Designing a minibinder for an LpdD-like chaperone-like protein

The target is an LpdD-like chaperone-like domain-containing protein from Candidatus Schekmanbacteria.

Target sequence: MSLELKIGKGKCQIYVEAHSYSDGLSILLHGGDKSHIGAVAISIPRQSLKEKRVTSCSTSILTITGHKDDIIAREMSETVCRSIKKTIVVVAGVHINRASSEDIKNVMRNCRKASKKLIELFNV

Starting binder: VRLVLDDLDGGGRLSAKDAEEFMEIYDRVRELIKRNPDAFSPEMVKAIFRNLRRMLILMINSNQ

The two are predicted to dock like this:
């Protein structure tokens, strides 16, 4: 099953492509002024990670120096993983030149909207 | 490593900076998978690299 979303307006608009696999979702998140790769977030549902009462997901973040996509990728990956309890992979590249804290807030708001839609469609 | 960049159509459609950024993430993903073999199913590995390939195509298309 696949899904394409466009959320927001202007420079903070994001595009989300999601494809369902047997054990999770593969998500591509892009937008902004220019396409690039900024971060990859991978969340895996875990029952016990080193015997410390793992709640629902263990997340790994890979980021490029000078890019802030790790915040966005982590939030989407963790949010979706906790809800559907499957492996989530987010490849994120949202590039806004000299992104302000307000730009980041707007993009994160749009990513939260996207996460809700993904959960609604895949958590049935 | 840089074989992925050499396999691009013409190679010149991606700036050196963008190519270096992509390869940095690509290599780090490979290392993460290699160090955590029990954490990544074959399907998840495929999903990760499929998304990396999709992003690379988007980067190439956005250069012009």

All structures and outcomes here are computed rather than measured, with each effect judged from the quality of a predicted interface.

1. How does the mutation M55H change binding to the target? It is predicted to erode binding, so the starting binder remains the running best. Met55, in the binder's third helix, lies against the target's Leu28, His36, Ile37 and Val91. With histidine there, the complex cannot be modelled reliably. A rigid, polar ring probably suits this largely hydrophobic patch less well than a flexible methionine.

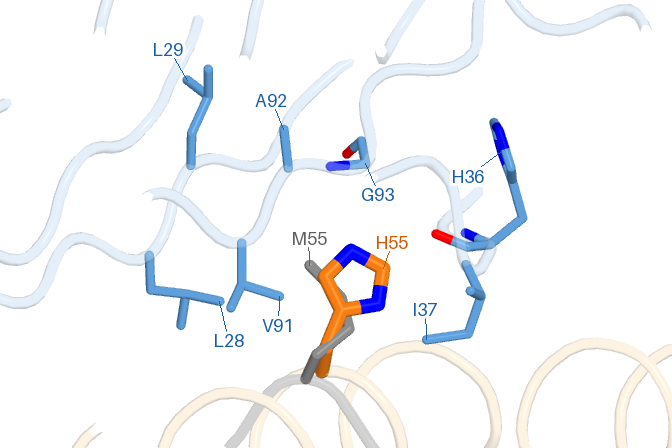
M55H near the target's Leu28, His36, Ile37 and Val91, with the old side chain gray, the new one orange and target residues blue. Only one of the repeated predictions is pictured each time, with dashes for its possible hydrogen bonds; only those that persist from model to model count as bonds in the text.

2. Does M44S favour or disfavour binding? By prediction it does neither, and it is not kept. Met44 in the third helix touches the target's Thr87, whereas serine touches the target's Tyr21. The binder's Leu32 also reaches the target's Ser60. A long hydrophobic side chain seems dispensable here.

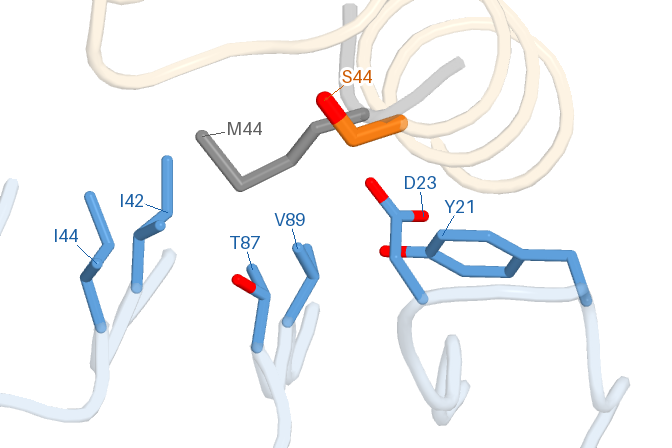
M44S with the target's Tyr21, Asp23 and Thr87.

3. Imagine a design differing from the running best only by N51I/M59I: how would its affinity compare? Predicted affinity is roughly unchanged, and the pair is dropped. In the third helix, Asn51 hydrogen-bonds to the target's Ser26 and the backbone of Ile27. Isoleucine trades those bonds for packing against both residues and Leu28, while keeping Val91. Ile59 retains methionine's contacts with the target's His36 and Ile37 and adds Ser35, but the binder's Asp18 loses its salt bridge to the target's Lys34. Gains and losses may cancel.

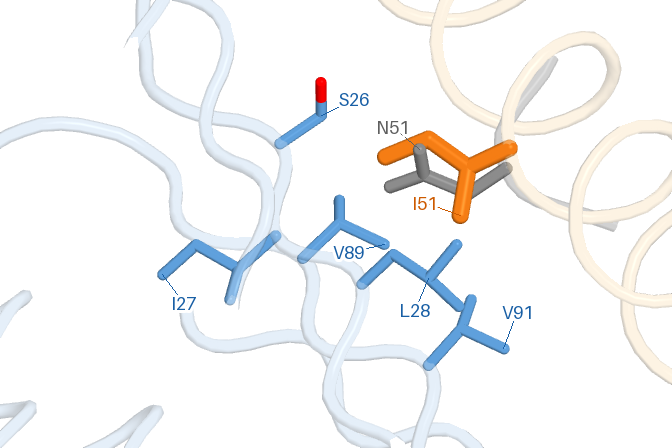
N51I with the target's Ser26, Ile27, Leu28 and Val91.

4. Is I25K tolerated without loss of affinity? No, predicted affinity falls, and isoleucine stays. From the second helix, Ile25 nestles among the target's Ile37, Leu62, Thr63 and Ile64. Lysine keeps only Ile64, and the binder's Arg28 loses its hydrogen bond to the backbone of the target's Thr63. A charged side chain is probably ill suited to covering this hydrophobic surface.

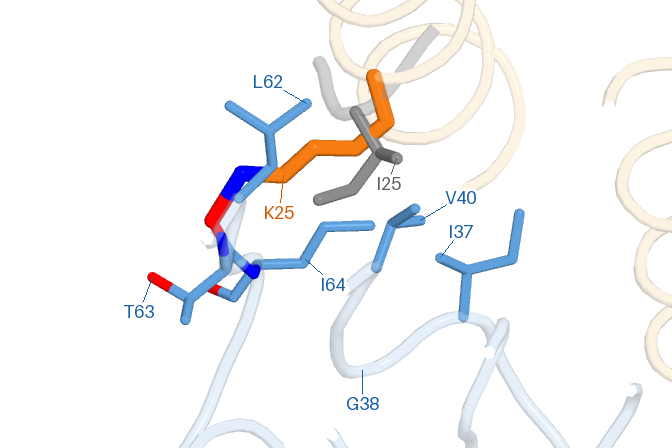
I25K with the target's Ile37, Leu62, Thr63 and Ile64.

5. What does R54K do to recognition of the target? Predicted recognition improves, and this design becomes the running best. Arg54 in the third helix forms a salt bridge with the target's Glu17. Lysine preserves it and also rests against Glu17 and the target's Leu28, while the binder's Met44 gains contact with the target's Asp23. The slimmer side chain may fit more closely while supplying the same charge.

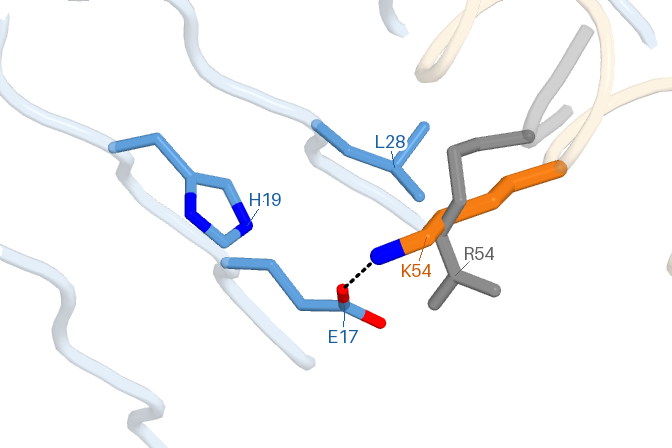
R54K with the target's Glu17, His19 and Leu28.

6. How does R28V/V29F change binding? It is predicted to erode binding severely, and the pair is discarded. In the second helix, Arg28 lies against the target's Leu62 and hydrogen-bonds to the Thr63 backbone, while Val29 touches the target's Val40 and Leu62. The mutant yields no trustworthy model of the complex. Valine cannot make arginine's side-chain hydrogen bond and phenylalanine may crowd the surface, but this design cannot separate the two effects.

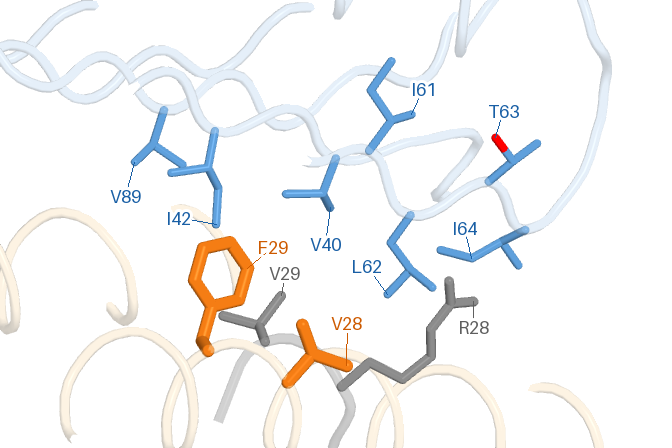
R28V/V29F with the target's Val40, Leu62 and Thr63.

7. Does F22R/A39I favour or disfavour binding? It strongly disfavours predicted binding, so the running best stands. Phe22 in the second helix covers the target's Ile37, and Ala39 in the following loop touches the target's Ile44. After the mutations, the binder's placement is too uncertain to read contacts from. A charge against a hydrophobic residue, extra bulk in the loop, or both could be responsible.

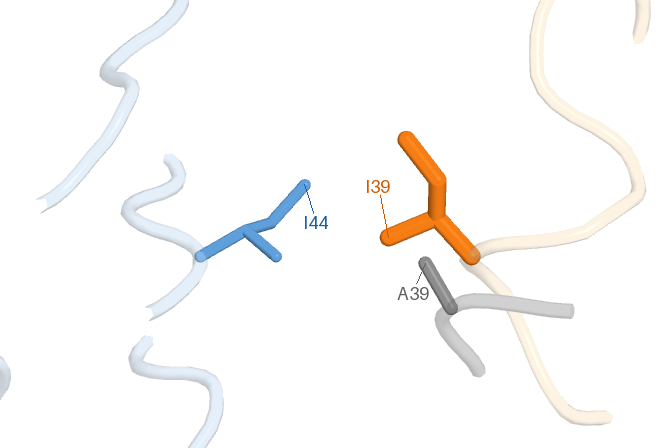
A39I beside the target's Ile44.

8. How would a design differing only by Y26F compare in affinity? Its expected affinity is comparable, and tyrosine stays. Neither side chain at this second-helix position makes a lasting contact with the target, which probably explains why removing the hydroxyl matters so little.

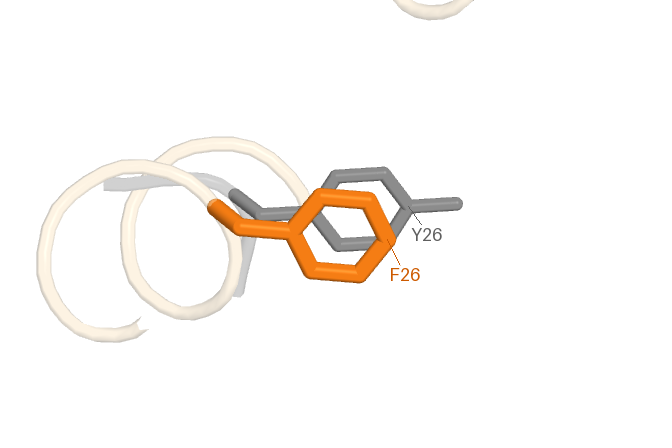
Y26F, with no target residue close enough to be drawn.

9. Is E21L/L58Q tolerated without loss of affinity? No, the prediction shows a loss, and neither mutation is kept. Leu21 in the second helix touches the target's Ile64, as glutamate does. In the third helix, Gln58 meets the target's Ser35 in place of leucine's partner, His30. The binder's loop gains contacts with the target's Ile44 and Thr87, but its second helix loses contacts with the target's Ile37 and Val40 and the bond to Thr63. That loosening may explain the loss, though it cannot be assigned to either mutation.

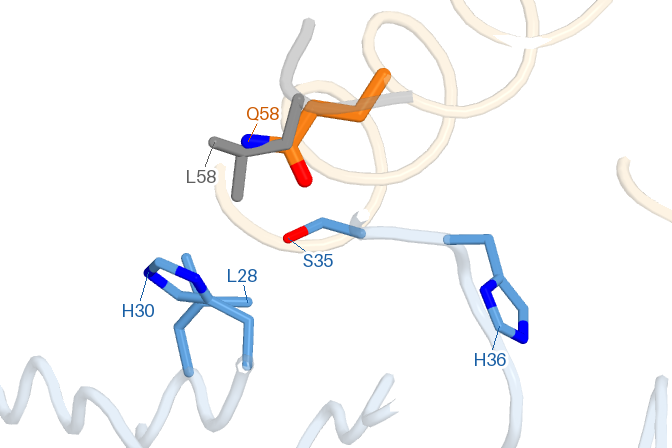
L58Q with the target's His30 and Ser35.

10. What does R28Q/N51W do to recognition? Predicted recognition suffers, and the pair is set aside. Gln28 preserves arginine's contact with the target's Leu62 and its bond to the Thr63 backbone. Trp51 keeps asparagine's partners on the target, Ser26, Leu28 and Val91, and spreads to Glu17 and Ile27. Elsewhere, the binder's Leu32 loses the target's Ile42, its Ser41 and Met44 lose contacts with the target's Asp23, and its Glu43 comes near that like-charged aspartate. The large ring may shift the binder, although neither mutation is tested alone.

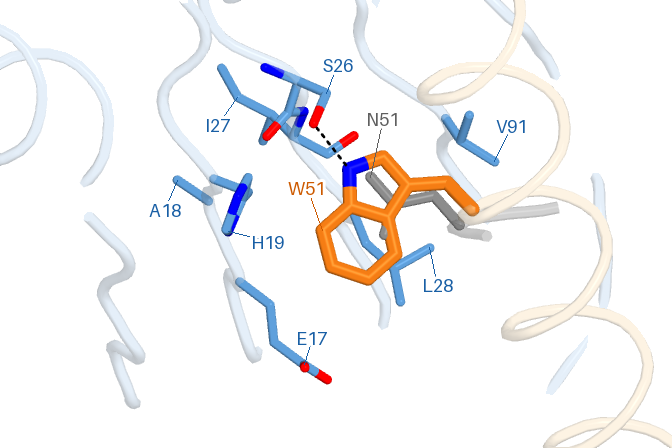
N51W with the target's Glu17, Ser26, Ile27, Leu28 and Val91.

11. How does E21N change binding? It leaves predicted binding as is, and it is not adopted. Asparagine touches the target's Ile64 just as glutamate does, and the binder's Met44 picks up the target's Tyr21. A negative charge appears unnecessary at binder position 21.

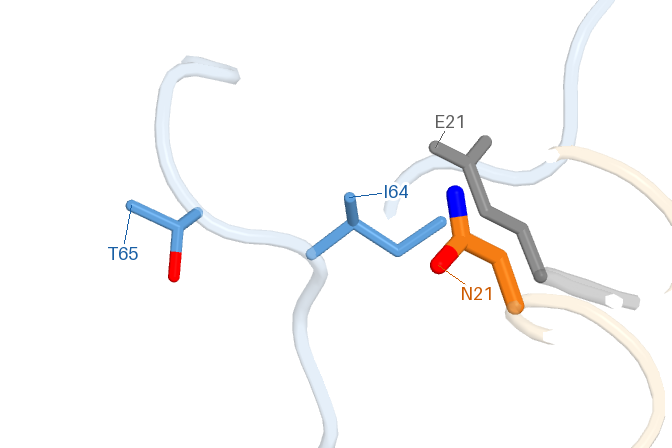
E21N with the target's Ile64 and Thr65.

12. Does E43D/S62N favour or disfavour binding? The prediction says neither, so the running best is unchanged. Glu43 in the third helix only grazes the target's Tyr21, while aspartate makes fuller contact. Near the binder's C-terminus, Asn62 keeps serine's hydrogen bond to the backbone of the target's Ser35 and adds packing against Lys34 and Ser35. These extra contacts at the margins seem to count for little.

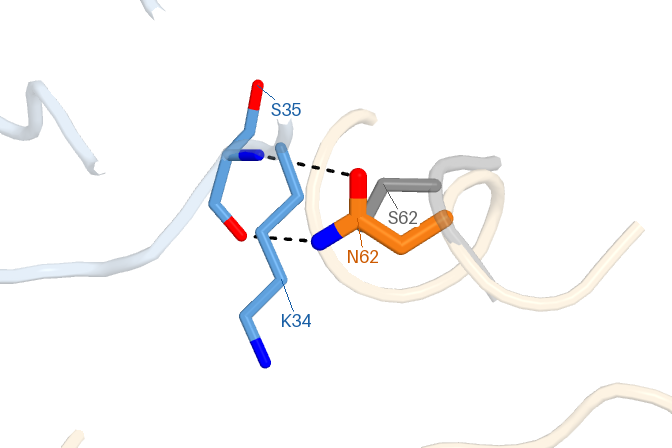
S62N with the target's Lys34 and Ser35.

13. Imagine a design differing only by A47G: how would its affinity compare? Predicted affinity is higher, making this the new running best. Ala47 in the third helix touches the target's Tyr21 and hydrogen-bonds through its backbone to the target's Ser26. Glycine gives up the first contact but keeps the bond. The binder's Met44 now reaches Tyr21, its Phe40 meets the target's Thr87, and its Ala39 gains a backbone hydrogen bond to that threonine. Glycine usually destabilises a helix, but here losing the methyl group may let the binder settle closer.

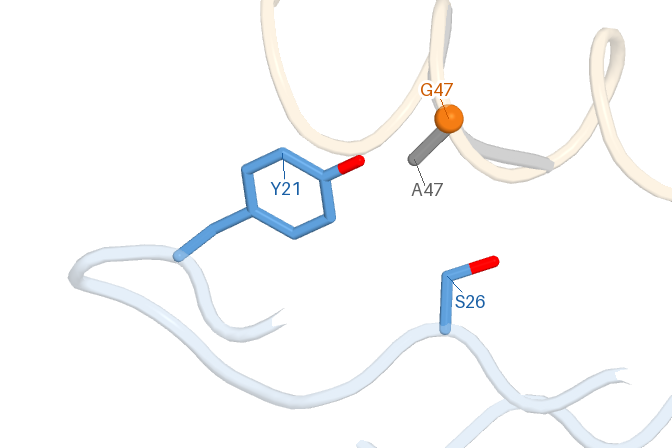
A47G with the target's Tyr21 and Ser26.

14. Is M44L/N51T tolerated without loss of affinity? Yes, predicted affinity even improves, and both mutations join the running best. Leu44 keeps methionine's current contacts with the target's Tyr21, Asp23, Gly24 and Thr87, losing Leu25. Like asparagine, Thr51 hydrogen-bonds to the target's Ser26 and touches Leu28 and Val91. The binder's Lys54 exchanges its contact with Leu28 for a hydrogen bond to the target's His19. Such similar contacts do not clearly explain the gain, and the credit belongs to the pair.

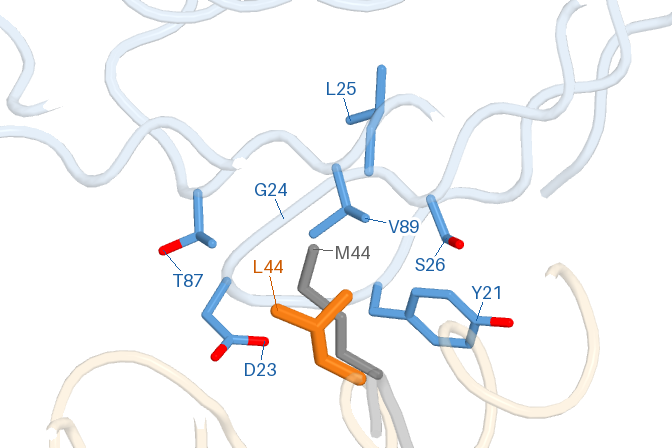
M44L with the target's Tyr21, Asp23, Gly24, Leu25 and Thr87.

15. What does R50Q do to recognition? Modelled recognition looks essentially the same, and arginine stays. From the third helix, both side chains merely brush the target's Tyr21, so the positive charge probably contributes little.

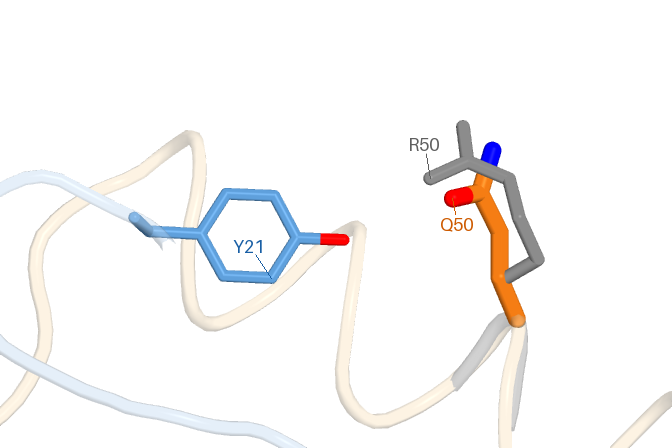
R50Q beside the target's Tyr21.

16. How does V29T change binding? Predicted binding holds steady, and the mutation is not kept. Val29 sits against the target's Val40 and Leu62, whereas threonine makes only glancing contact with these and Ile42. Its similar size and branched shape may be enough to preserve the fit.

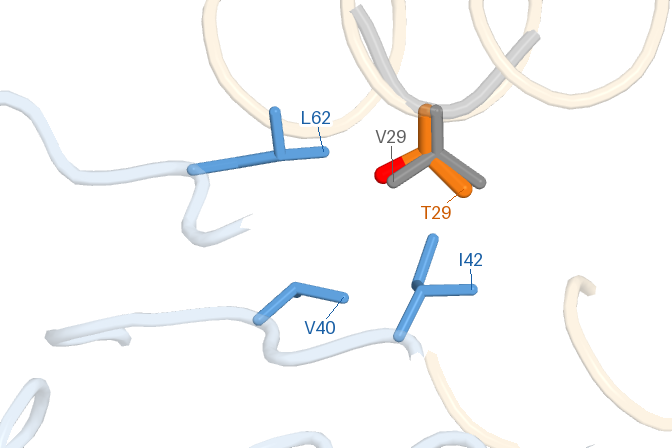
V29T with the target's Val40, Ile42 and Leu62.

17. Does K46E favour or disfavour binding? It is predicted to do neither, and lysine stays. Neither residue at this third-helix position holds a consistent contact with the target, which is probably why even reversing the charge has no clear effect.

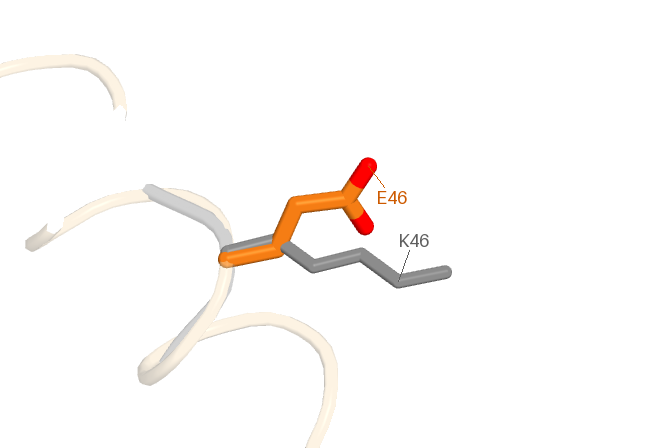
K46E, with no target residue near enough to show.

18. How would a design differing only by R28V compare in affinity? Its predicted affinity is lower, so arginine remains. Valine still touches the target's Leu62 but loses the hydrogen bond to the Thr63 backbone, and the binder's Glu24 parts from the target's Ile64. New contacts with the target's Ile42 and Ala92 evidently do not compensate. The bond probably matters, and the larger loss with R28V/V29F suggests that phenylalanine adds harm, although that pair sits in an earlier background.

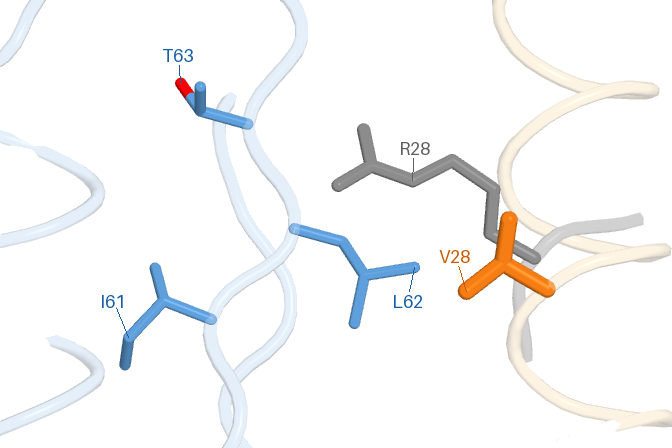
R28V with the target's Ile61, Leu62 and Thr63.

19. Is I48V tolerated without loss of affinity? Yes, predicted affinity is unchanged, though the mutation is not adopted. Both side chains reach from the third helix to the target's Val89, and the binder's Phe40 loses contact with the target's Ile44. A slightly smaller hydrophobic residue seems sufficient.

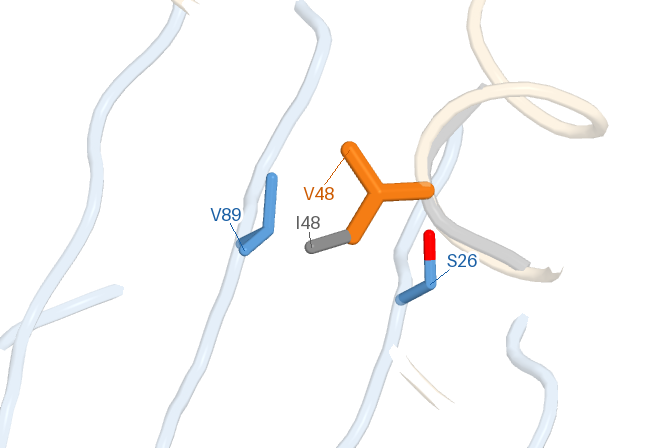
I48V with the target's Ser26 and Val89.

The best design overall is design 14, carrying M44L/A47G/N51T/R54K. It is predicted to bind far better than the starting binder, with a confidently modelled interface.

Final binder: VRLVLDDLDGGGRLSAKDAEEFMEIYDRVRELIKRNPDAFSPELVKGIFRTLRKMLILMINSNQ

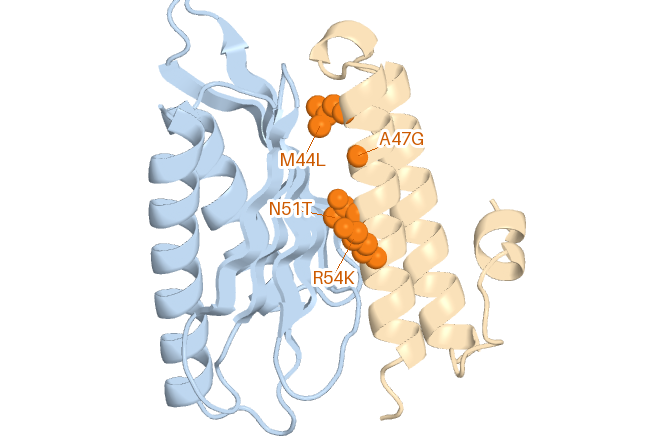
The final complex, with the target pale blue, the binder pale orange and side chains that differ from the start as orange spheres.

What does this target want from a binder? The predictions favour hydrophobic cover from the binder's second and third helices. Ile25 lies over the target's Ile37, Val40 and Ile64, and Met55 over its Leu28, Ile37 and Val91. The binder's Phe22, Val29 and Ile48 extend this cover, with threonine tolerated at 29 and valine at 48.

Among polar contacts, the predictions favour Arg28 reaching the backbone of the target's Thr63, and Lys54 pairing with the target's Glu17. Beside the target's Ser26, they favour glycine at binder position 47 and threonine at 51, the latter tested only together with Leu44. Binder positions 26, 46 and 50 show little preference among the residues tried.

The predictions argue against lysine at binder position 25, histidine at 55 and valine at 28. Arg22, Phe29, Ile39, Trp51 and Gln58 also call for caution in the binder, though each appears only within an unfavourable pair.